# Reading an Antibody Interface on 4-Hydroxybenzoyl-CoA Thioesterase

The target is 4-hydroxybenzoyl-CoA thioesterase from *Azospirillum*.

Target sequence: MPAFVTQRAVRFSDCDPAGIVYFPRCFDLMNGVVEDWWTAMGFPWRTTIPERRLGLPTAVMTTEFLAPSFLGDPLTCSLTVVRIGGASLDLRHEVRSDGQLRFRAAQTVVCTSLDTHKSQPWPEDVRSAFAAYLESPHAHDPSA

The first reference is this antibody Fv, with heavy chain HC and light chain LC, each numbered sequentially from its first residue:

Starting binder: VH: QVQLQESGPGLVAPSQSLSITCTVSGFSLSEYEVNWVRQPPGKGLEWLGMITLTGTTDYNSALKSRLSISKDNSKSQVFLKMNSLHTDDTARYYCARAYNYVFVYWGQGTTVTVSS VL: DIVLTQSPASLSASVGETVTITCRASGNLNGRVAWYQQKQGKSPQLLVYYASNLADGVPSRFSGSGSGTQYSLKINSLQPDDFGSYYCQHIDDKITFGGGTKLEIK

The two are predicted to dock like this:
């Protein structure tokens, strides 16, 4: 399965007073996974965004919270490319602990210019790198 | 198993609106996009539009002003609406599940005839 | 928008023959091509995606190839079940289909 996979741990700052992950932190965690993914592709945000003047706003995000996560839980975060548009990108996030799906999300990112704030085509080298994370149309089955 | 099934009106008068429902099973609309494709009698395939897993839509630019696609994830249904029908909108209408614009699973299609 | 021109528009061949269907594009497709088979009265079925990858369950006598602006679908050793229409498709957010090639028994 051609997913980007990274590991996280639930930290104290991610939790409410009961030691349960506070839901806005799930979004920060997923954003960090996207950033790490871009770094793994050779396009770290620290240099790529300012040098190429790319904005990467999230246009739409849908999230399902399926089970609670607790302070200290190990999290396996997987990111898959679902759809590569000319100026957009659809991603699937799955976050698991000990094999149990804790939450998942679908995210649409739009490529924008930081100079004009309008959408623009992905740079070709970036677009080509996204393709490595597409699944086979026939190999994709829903997993538990 | 993955299945899609179209349900439509059969016969519709010109200038009226078309509504077709695609009912899906074996997958979640929160995970996959659904596309609409039509085929006039004896002619080729024409893409109409789609709705993504996040609910965004896109349409064939030539037909965009007349099309609306929506869905209800809880009912496993996708809806196609086309306004201001012409007789050349007579076609078999398909819904299909796609992954990165590749159409693996197709419904049987439903025939819509636009005639006075 | 990209225009896809399929050739030939129709083709007659005998069981056991090898045929090739072509899809020419008005611009570079970068291998983003799918091929579909449609038998009379049936829904289209995926044969090939990303120019050369065979879809699950498709016999190995089908193959796709090409690059840039020209792509081909080859059918070795035609079987009776292979007769029907074939369509190429640009895998893009501006989805287009070729006009089709009808493959008939000679």
């Amino acid at each position: 399965m051609p997913a980007f996979v990274t590991q996280r741990a639930v930290r104290f700052s991610d939790c409410d007073p009961a030691g349960i992950v506070y839901f806005p932190r799930c979004f920060d965690l997923m954003n960090g996974v996207v950033e790490d993914w871009w770094t793994a592709m050779g396009f770290p945000w620290r240099t790529t965004i300012p040098e190429r003047r790319l904005g990467l706003p999230t246009a739409v995000m849908t999230t399902e919270f399926l089970a609670p996560s607790f302070l200290g839980d190990p999290l396996t975060c997987s990111l898959t490319v679902v759809r590569i548009g000319g100026a957009s990108l659809d991603l699937r996030h799955e976050v698991r602990s000990d094999g149990q799906l804790r939450f998942r999300a679908a995210q649409t990112v739009v490529c924008t210019s930081l100079d004009t704030h309008k959408s623009q085509p992905w740079p070709e080298d970036v677009r080509s790198a996204f393709a490595a994370y597409l699944e086979s149309p026939h190999a994709h089955d829903p997993s538990a | 198993q993955v299945q899609l099934q179209e349900s439509g009106p059969g016969l519709v008068a010109p200038s009226q609106s078309l509504s077709i429902t695609c009912t899906v099973s074996g997958f979640s609309l929160s995970e996959y996009e659904v596309n609409w494709v039509r085929q006039p009698p004896g002619k080729g395939l024409e893409w109409l539009g789609m709705i993504t897993l996040t609910g965004t839509t896109d349409y064939n630019s030539a037909l965009k002003s007349r099309l609306s696609i929506s869905k209800d994830n809880s009912k496993s249904q996708v809806f196609l609406k086309m306004n201001s029908l012409h007789t050349d909108d007579t076609a078999r209408y398909y819904c299909a599940r796609a992954y990165n614009y590749v159409f693996v699973y197709w419904g049987q299609g439903t025939t819509v005839t636009v005639s006075s | 928008d990209i225009v896809l021109t399929q050739s030939p528009a129709s083709l007659s061949a005998s069981v056991g023959e090898t045929v090739t269907i072509t899809c020419r594009a008005s611009g570079n497709l970068n291998g983003r091509v799918a091929w579909y088979q449609q038998k009379q009265g049936k829904s289209p079925q995926l044969l090939v995606y990303y120019a050369s990858n065979l879809a699950d369950g498709v016999p190995s006598r089908f193959s796709g190839s090409g690059s840039g602006t020209q792509y081909s679908l080859k059918i070795n050793s035609l079987q009776p079940d292979d007769f029907g229409s074939y369509y190429c498709q640009h895998i893009d957010d501006k989805i287009t289909f070729g006009g089709g090639t009808k493959l008939e028994i000679k």

Nothing here has been measured: the structures and the effects on binding are all computed.

## Charged and polar positions on both chains

In comparison to the reference, the binder carrying HC E33->Q/LC R32->Y shows a large predicted loss of affinity for the target. In the reference, E33 in CDR-H1 forms a salt bridge with target R83, while R32 in CDR-L1 lies near target R127, a like charge. The variant has no dependable modelled placement, so its new contacts are unknown. Neutral glutamine cannot keep the salt bridge, which may contribute, but the two edits cannot be separated. The reference stands.

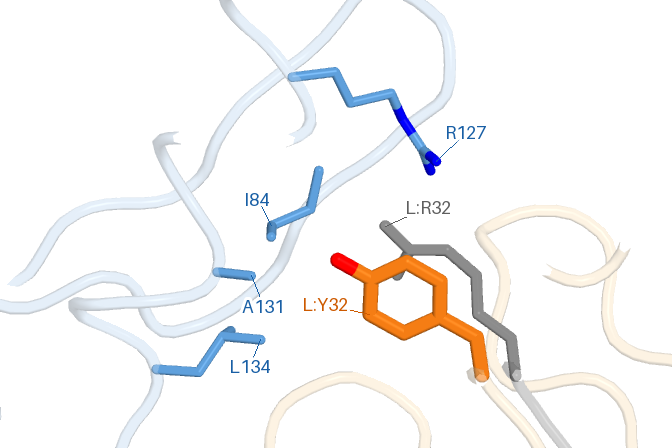
LC R32->Y near target residues I84, R127, A131 and L134, with the old side chain gray, the new one orange and the target blue. Dashes in these pictures mark polar contacts in a single prediction; the text goes by what most predictions agree on, which may be fewer bonds.

Following HC T54->A/HC N100->Y/LC D93->S, this binder is predicted to bind the target far more weakly. T54 in CDR-H2 touches target V60, A106 and Q107 and hydrogen-bonds to T108. N100 in CDR-H3 pairs backbone to backbone with V82, and its side chain bonds to the backbone of I84 and rests against R83 and L134. D93 in CDR-L3 bonds to the backbone of G86 and touches G85. The variant's own pose is unreliable. Alanine has no side-chain hydrogen bond to offer T108, a possible part of the loss, though the edits arrive together. The reference is unchanged.

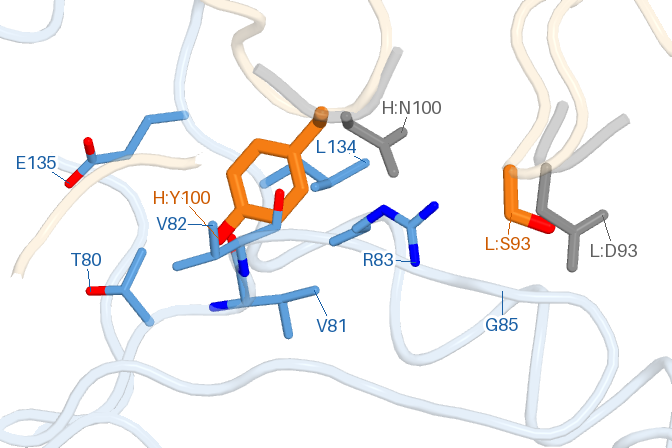
HC N100->Y and LC D93->S, laid onto the earlier design's pose, with target residues T80, V81, V82, R83, G85, L134 and E135.

There is reason to expect, from the model, that HC E31->K/HC V102->I/LC D92->V makes binding to the target weaker. E31 in CDR-H1 forms a salt bridge with target R104 and a hydrogen bond from its own backbone to R92. K31 turns to E94, D141 and S143 instead, yet remains close to R104, now as a like charge. In CDR-H3, I102 keeps V102's contact with P137. In CDR-L3, D92 gives up its salt bridge with R127, and V92 only grazes that arginine. The likely cost is the loss of acids facing target arginines, with the shares of the edits unresolved. None is carried forward.

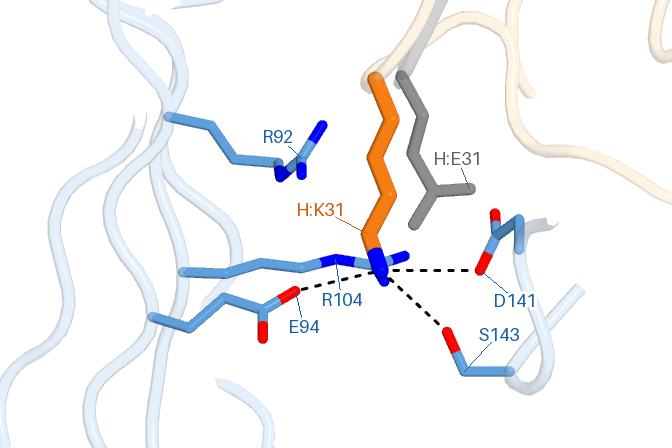
HC E31->K with target residues R92, E94, R104, D141 and S143.

## CDR-H2, CDR-L1 and the tip of CDR-H3

The predicted affinity conferred by HC D58->E exceeds that of the reference. The edit lengthens an acidic side chain in CDR-H2 by one carbon, but neither version shows a steady contact with the target here. Elsewhere, HC R97 gains a salt bridge with target D141, while E33 loses its salt bridge with R83 and M50 its contact with the same residue. These mixed changes do not explain the gain. E58 is carried forward in the new reference.

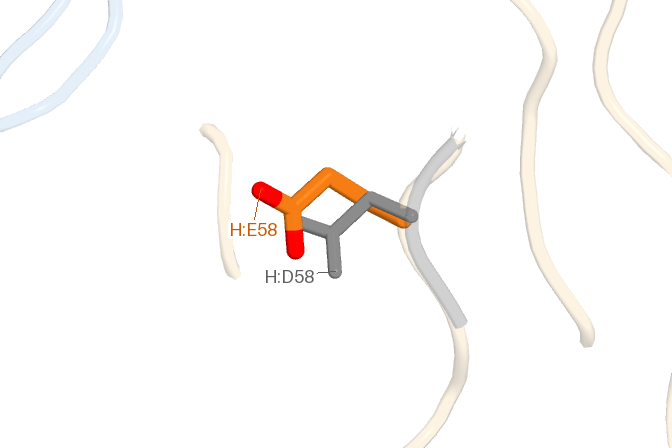
HC D58->E, with no target residue close enough to be drawn.

Judged against the reference, the LC R32->L variant's predicted hold on the target is looser. In this reference, R32 forms a salt bridge with target E124 and lies against R127 despite the like charge. L32 has no steady contact with the target. Leucine carries no charge to pair with E124, which probably outweighs any relief from the crowding of two arginines. R32 stays in the reference.

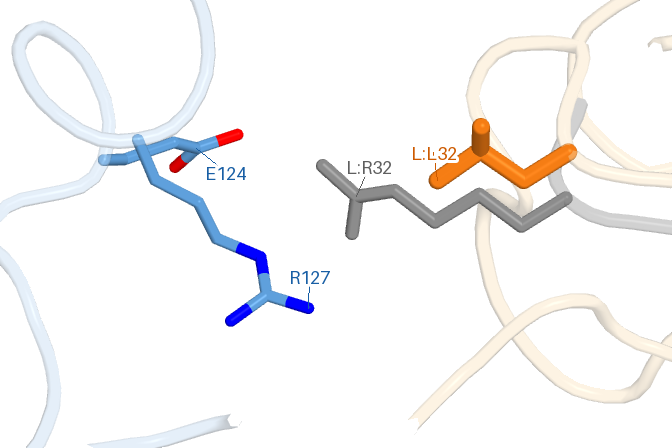
LC R32->L with target residues E124 and R127.

In terms of binding the target, HC T56->I/HC A98->S/HC Y99->W presumably makes the binder superior to the reference, according to the prediction. In CDR-H2, T56 has only marginal contact with the target, whereas I56 sits against V60 and T108. In CDR-H3, Y99 bonds to the backbones of V81 and E135; W99 keeps the E135 bond and lies against L134, S136 and P137. S98, like A98, has no steady contact. HC E31 and Y32 also gain contact with H140. The larger nonpolar surfaces at 56 and 99 plausibly help, though no single edit can be credited. All three enter the new reference.

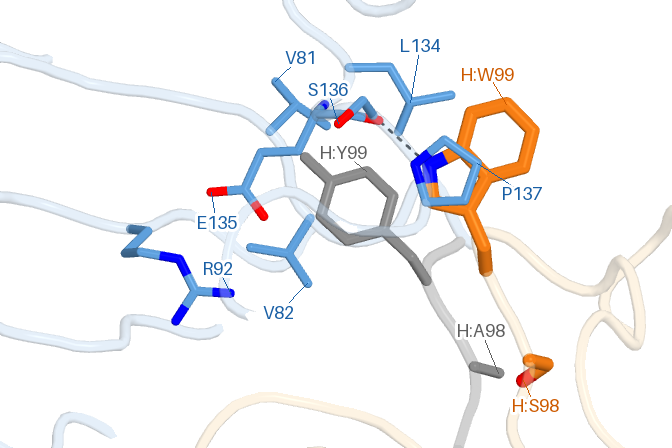
HC Y99->W and HC A98->S with target residues V81, V82, R92, L134, E135, S136 and P137.

## CDR-H1 and its neighbors

In comparison to the reference, the binder carrying HC S30->Y shows a predicted loss of affinity for the target. Neither serine nor tyrosine at this CDR-H1 position has a steady contact with the target. Nearby, E31 loses its contact with target H140, and R97 its hydrogen bond to the backbone of P137, while LC Y49 gains contact with P137. The bulkier side chain may disturb its neighbors, but the contacts do not establish this. S30 is retained.

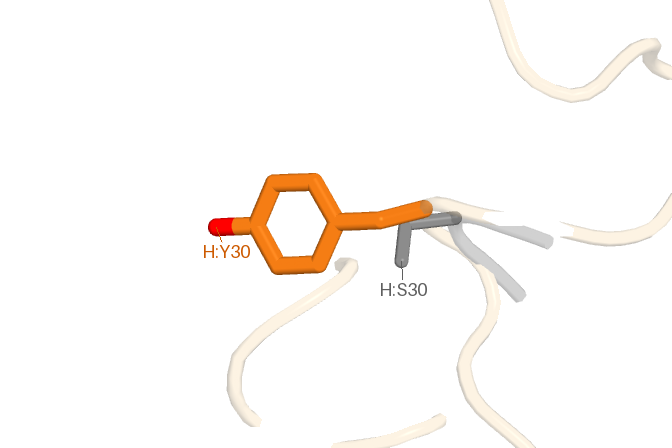
HC S30->Y, with no target residue close enough to be drawn.

Following HC E31->I/LC D92->S, this binder is predicted to bind the target more weakly. E31 now forms salt bridges with both R92 and R104 and touches H140. I31 keeps the backbone hydrogen bond to R92 and lies against it, but loses both salt bridges and the H140 contact. S92 has no steady contact where D92 paired with R127. Losing negative charge opposite arginines is a reasonable explanation, with the two positions still entangled. Both acids remain in the reference.

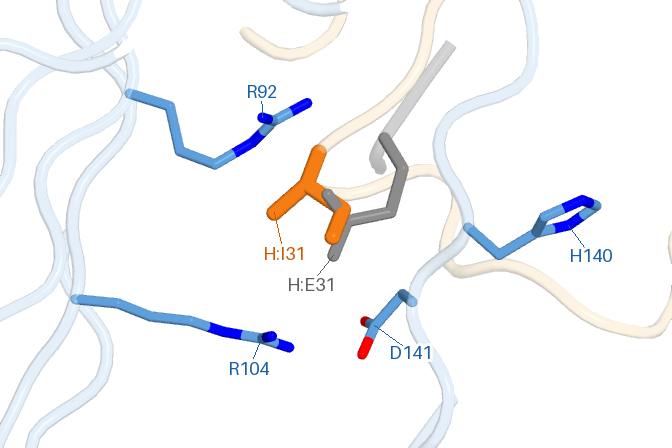
HC E31->I with target residues R92, R104, H140 and D141.

## CDR-H3 and CDR-H2 across the target strands

There is reason to expect, on computed grounds, that HC Y101->E/HC V104->W makes binding to the target weaker. Both residues lie in CDR-H3. Y101 hydrogen-bonds to target R83 and rests against R83 and G85; E101 forms a salt bridge with R83 instead. W104 makes fuller contact with P137 and H138 than V104 did. Yet HC E58 loses its salt bridge with R83, and LC D92 its salt bridge with R127. The new acid perhaps competes with E58 for the same arginine. The reference keeps Y101 and V104.

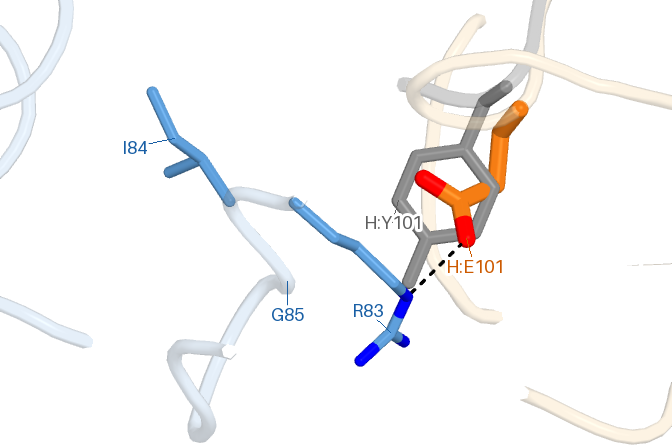
HC Y101->E with target residues R83, I84 and G85.

The predicted affinity conferred by HC L53->V trails that of the reference by a wide margin. L53 in CDR-H2 fits against target V82, D90 and A106; V53 retains only a faint contact with A106. Farther off, E31 loses H140, and Y32 loses its bonds to the backbones of H140 and D141, while V104 and Y105 gain contacts. Valine's shorter side chain probably fills this nonpolar spot poorly. L53 remains.

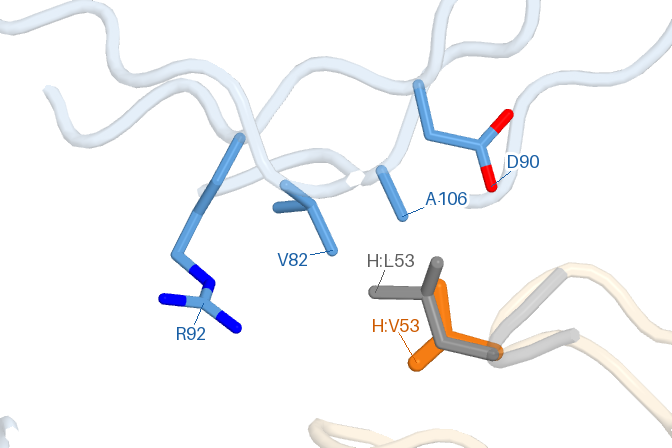
HC L53->V with target residues V82, D90, R92 and A106.

Judged against the reference, the HC E31->D/HC T54->K/LC D93->T variant's predicted hold on the target is far looser. The reference has E31 paired with R92 and R104, T54 beside V60 and A106 and bonded to T108, and D93 bonded to the backbone of G86. No trustworthy pose exists for the replacements. Long, charged lysine seems a poor substitute for small threonine beside V60 and A106, but the blame cannot be divided. All three originals stay.

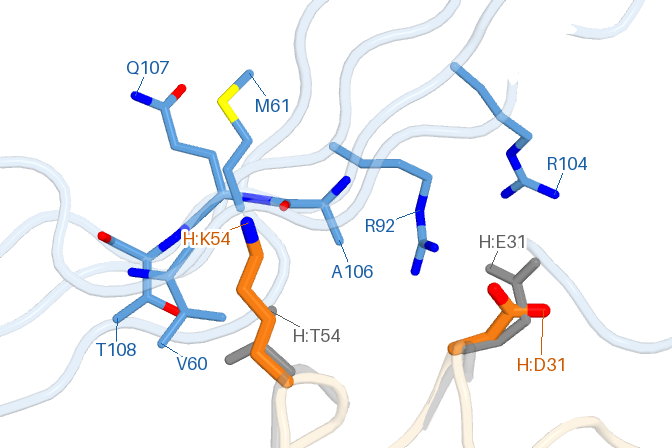
HC T54->K and HC E31->D, laid onto the earlier design's pose, with target residues V60, M61, R92, R104, A106, Q107 and T108.

In terms of binding the target, HC T52->S/HC E58->D/HC N100->D presumably makes the binder far inferior to the reference, by prediction. T52 touches target R83, E58 forms a salt bridge with it, and N100 bonds to the backbone of I84 and lies against L134. The altered interface cannot be modelled with confidence. Aspartate at 58 is shorter than glutamate and may reach R83 less well, but nothing isolates that edit. The reference does not change.

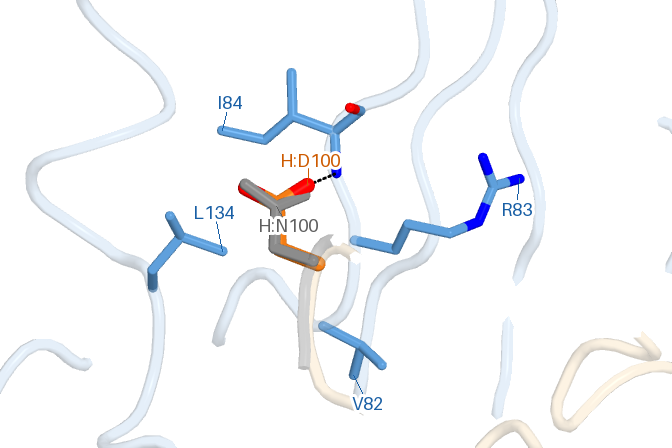
HC N100->D with target residues V82, R83, I84 and L134.

## R97 at the base of CDR-H3

In comparison to the reference, the binder carrying HC R97->N shows a large predicted loss of affinity for the target. R97 forms a salt bridge with target D141 and bonds to the backbone of P137; N97 has no steady contact with the target. HC Y32 also loses its bonds to D141, and E31 its contact with H140. Asparagine is shorter and uncharged, so it likely cannot replace arginine opposite D141. R97 stays.

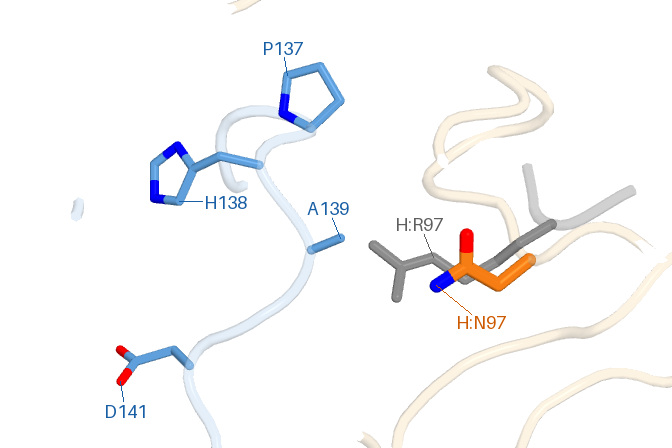
HC R97->N with target residues P137, H138, A139 and D141.

Following HC T52->R/HC R97->H, this binder is predicted to bind the target far more weakly. R52 gains a salt bridge with target D90 but lies against R83, a like charge. H97 touches H140 and gives up R97's links to D141 and P137. Y32 again loses its bonds to D141, although Y105 gains one. Losing the R97 salt bridge is a likely contributor, with the effect of R52 unresolved. Neither edit is kept.

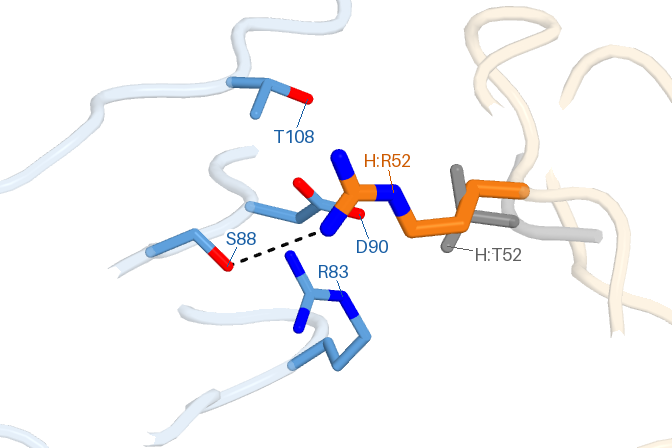
HC T52->R with target residues R83, S88, D90 and T108.

## CDR-L1, CDR-L3 and the heavy-chain loops

There is reason to expect, from the computed ranking, that LC N30->D/LC I95->V makes binding to the target stronger. N30 in CDR-L1 has no steady contact; D30 comes near target E124, a like charge that would not ordinarily help. In CDR-L3, neither I95 nor V95 has a steady contact. The contacts therefore leave the gain unexplained. Both edits join the reference.

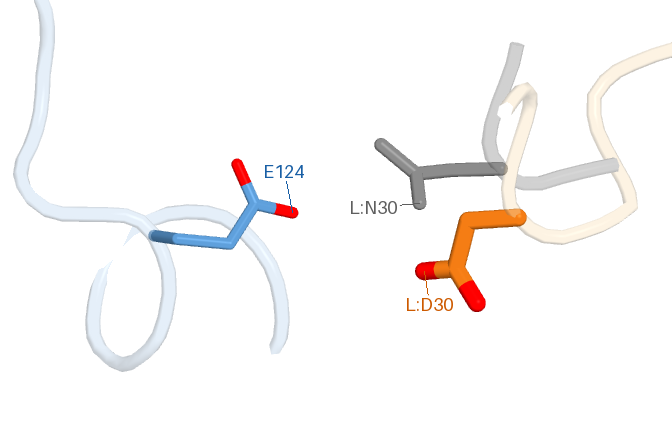
LC N30->D with target residue E124.

The predicted affinity conferred by HC I56->T/HC E58->D/HC N100->D trails that of the reference by a wide margin. The first two edits restore the starting residues: I56 gives up its place against target V60, and E58 its longer reach to R83. N100 bonds to the backbone of I84 and touches L134. The new side chains have no reliable placement. Added negative charge at 100 may be unwelcome, but the three effects are inseparable. The reference holds.

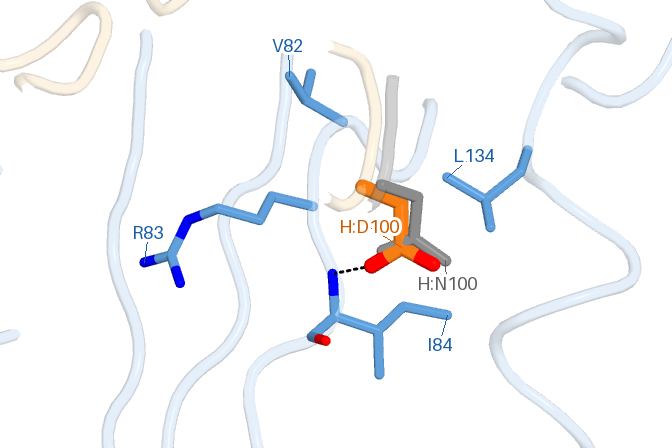
HC N100->D with target residues V82, R83, I84 and L134.

## The complete binder

The best design overall is the one that gained LC N30->D/I95->V, on top of HC D58->E, T56->I, A98->S and Y99->W. It is predicted to bind far more strongly than the starting binder.

Final binder: VH: QVQLQESGPGLVAPSQSLSITCTVSGFSLSEYEVNWVRQPPGKGLEWLGMITLTGITEYNSALKSRLSISKDNSKSQVFLKMNSLHTDDTARYYCARSWNYVFVYWGQGTTVTVSS VL: DIVLTQSPASLSASVGETVTITCRASGNLDGRVAWYQQKQGKSPQLLVYYASNLADGVPSRFSGSGSGTQYSLKINSLQPDDFGSYYCQHIDDKVTFGGGTKLEIK

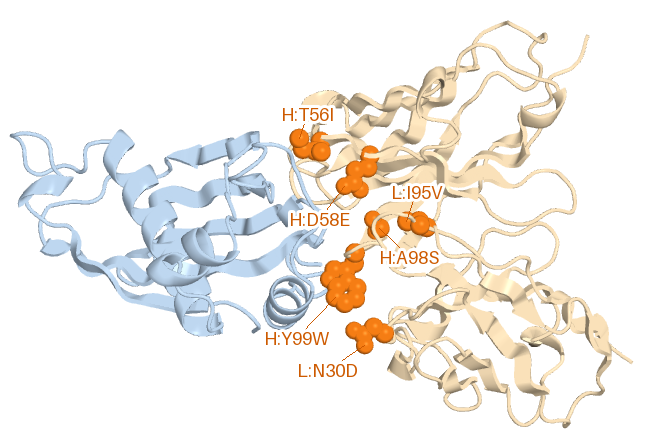
The whole final complex, with the target pale blue, the binder pale orange and the side chains changed from the start shown as orange spheres.

## What this target wants from a binder

The predictions favor charge matched to charge. Target R92 and R104 call for an acid at HC 31, with glutamate the best supported; R127 calls for one at LC 92, though the edits there always came with others. Target D141 favors arginine at HC 97, and E124 favors arginine at LC 32. Those two preferences rest on single edits.

Between these charges, shape matters. Leucine at HC 53 suits the spot formed by V82, D90 and A106, and even valine appears too short. Tryptophan at HC 99 and isoleucine at HC 56 are favored as a set, beside L134 and P137 and beside V60. Glutamate at HC 58 is favored on its own, and later models pair it with R83. Asparagine at HC 100, threonine at HC 52 and 54, and tyrosine at HC 101 are best left alone, though their replacements were never tested singly.

The predictions advise against lysine at HC 31, neutral residues at HC 97 or LC 32, and tyrosine at HC 30, even though residue 30 has no steady contact with the target. The benefit of LC D30 with V95 is a reminder that contacts do not explain every predicted gain.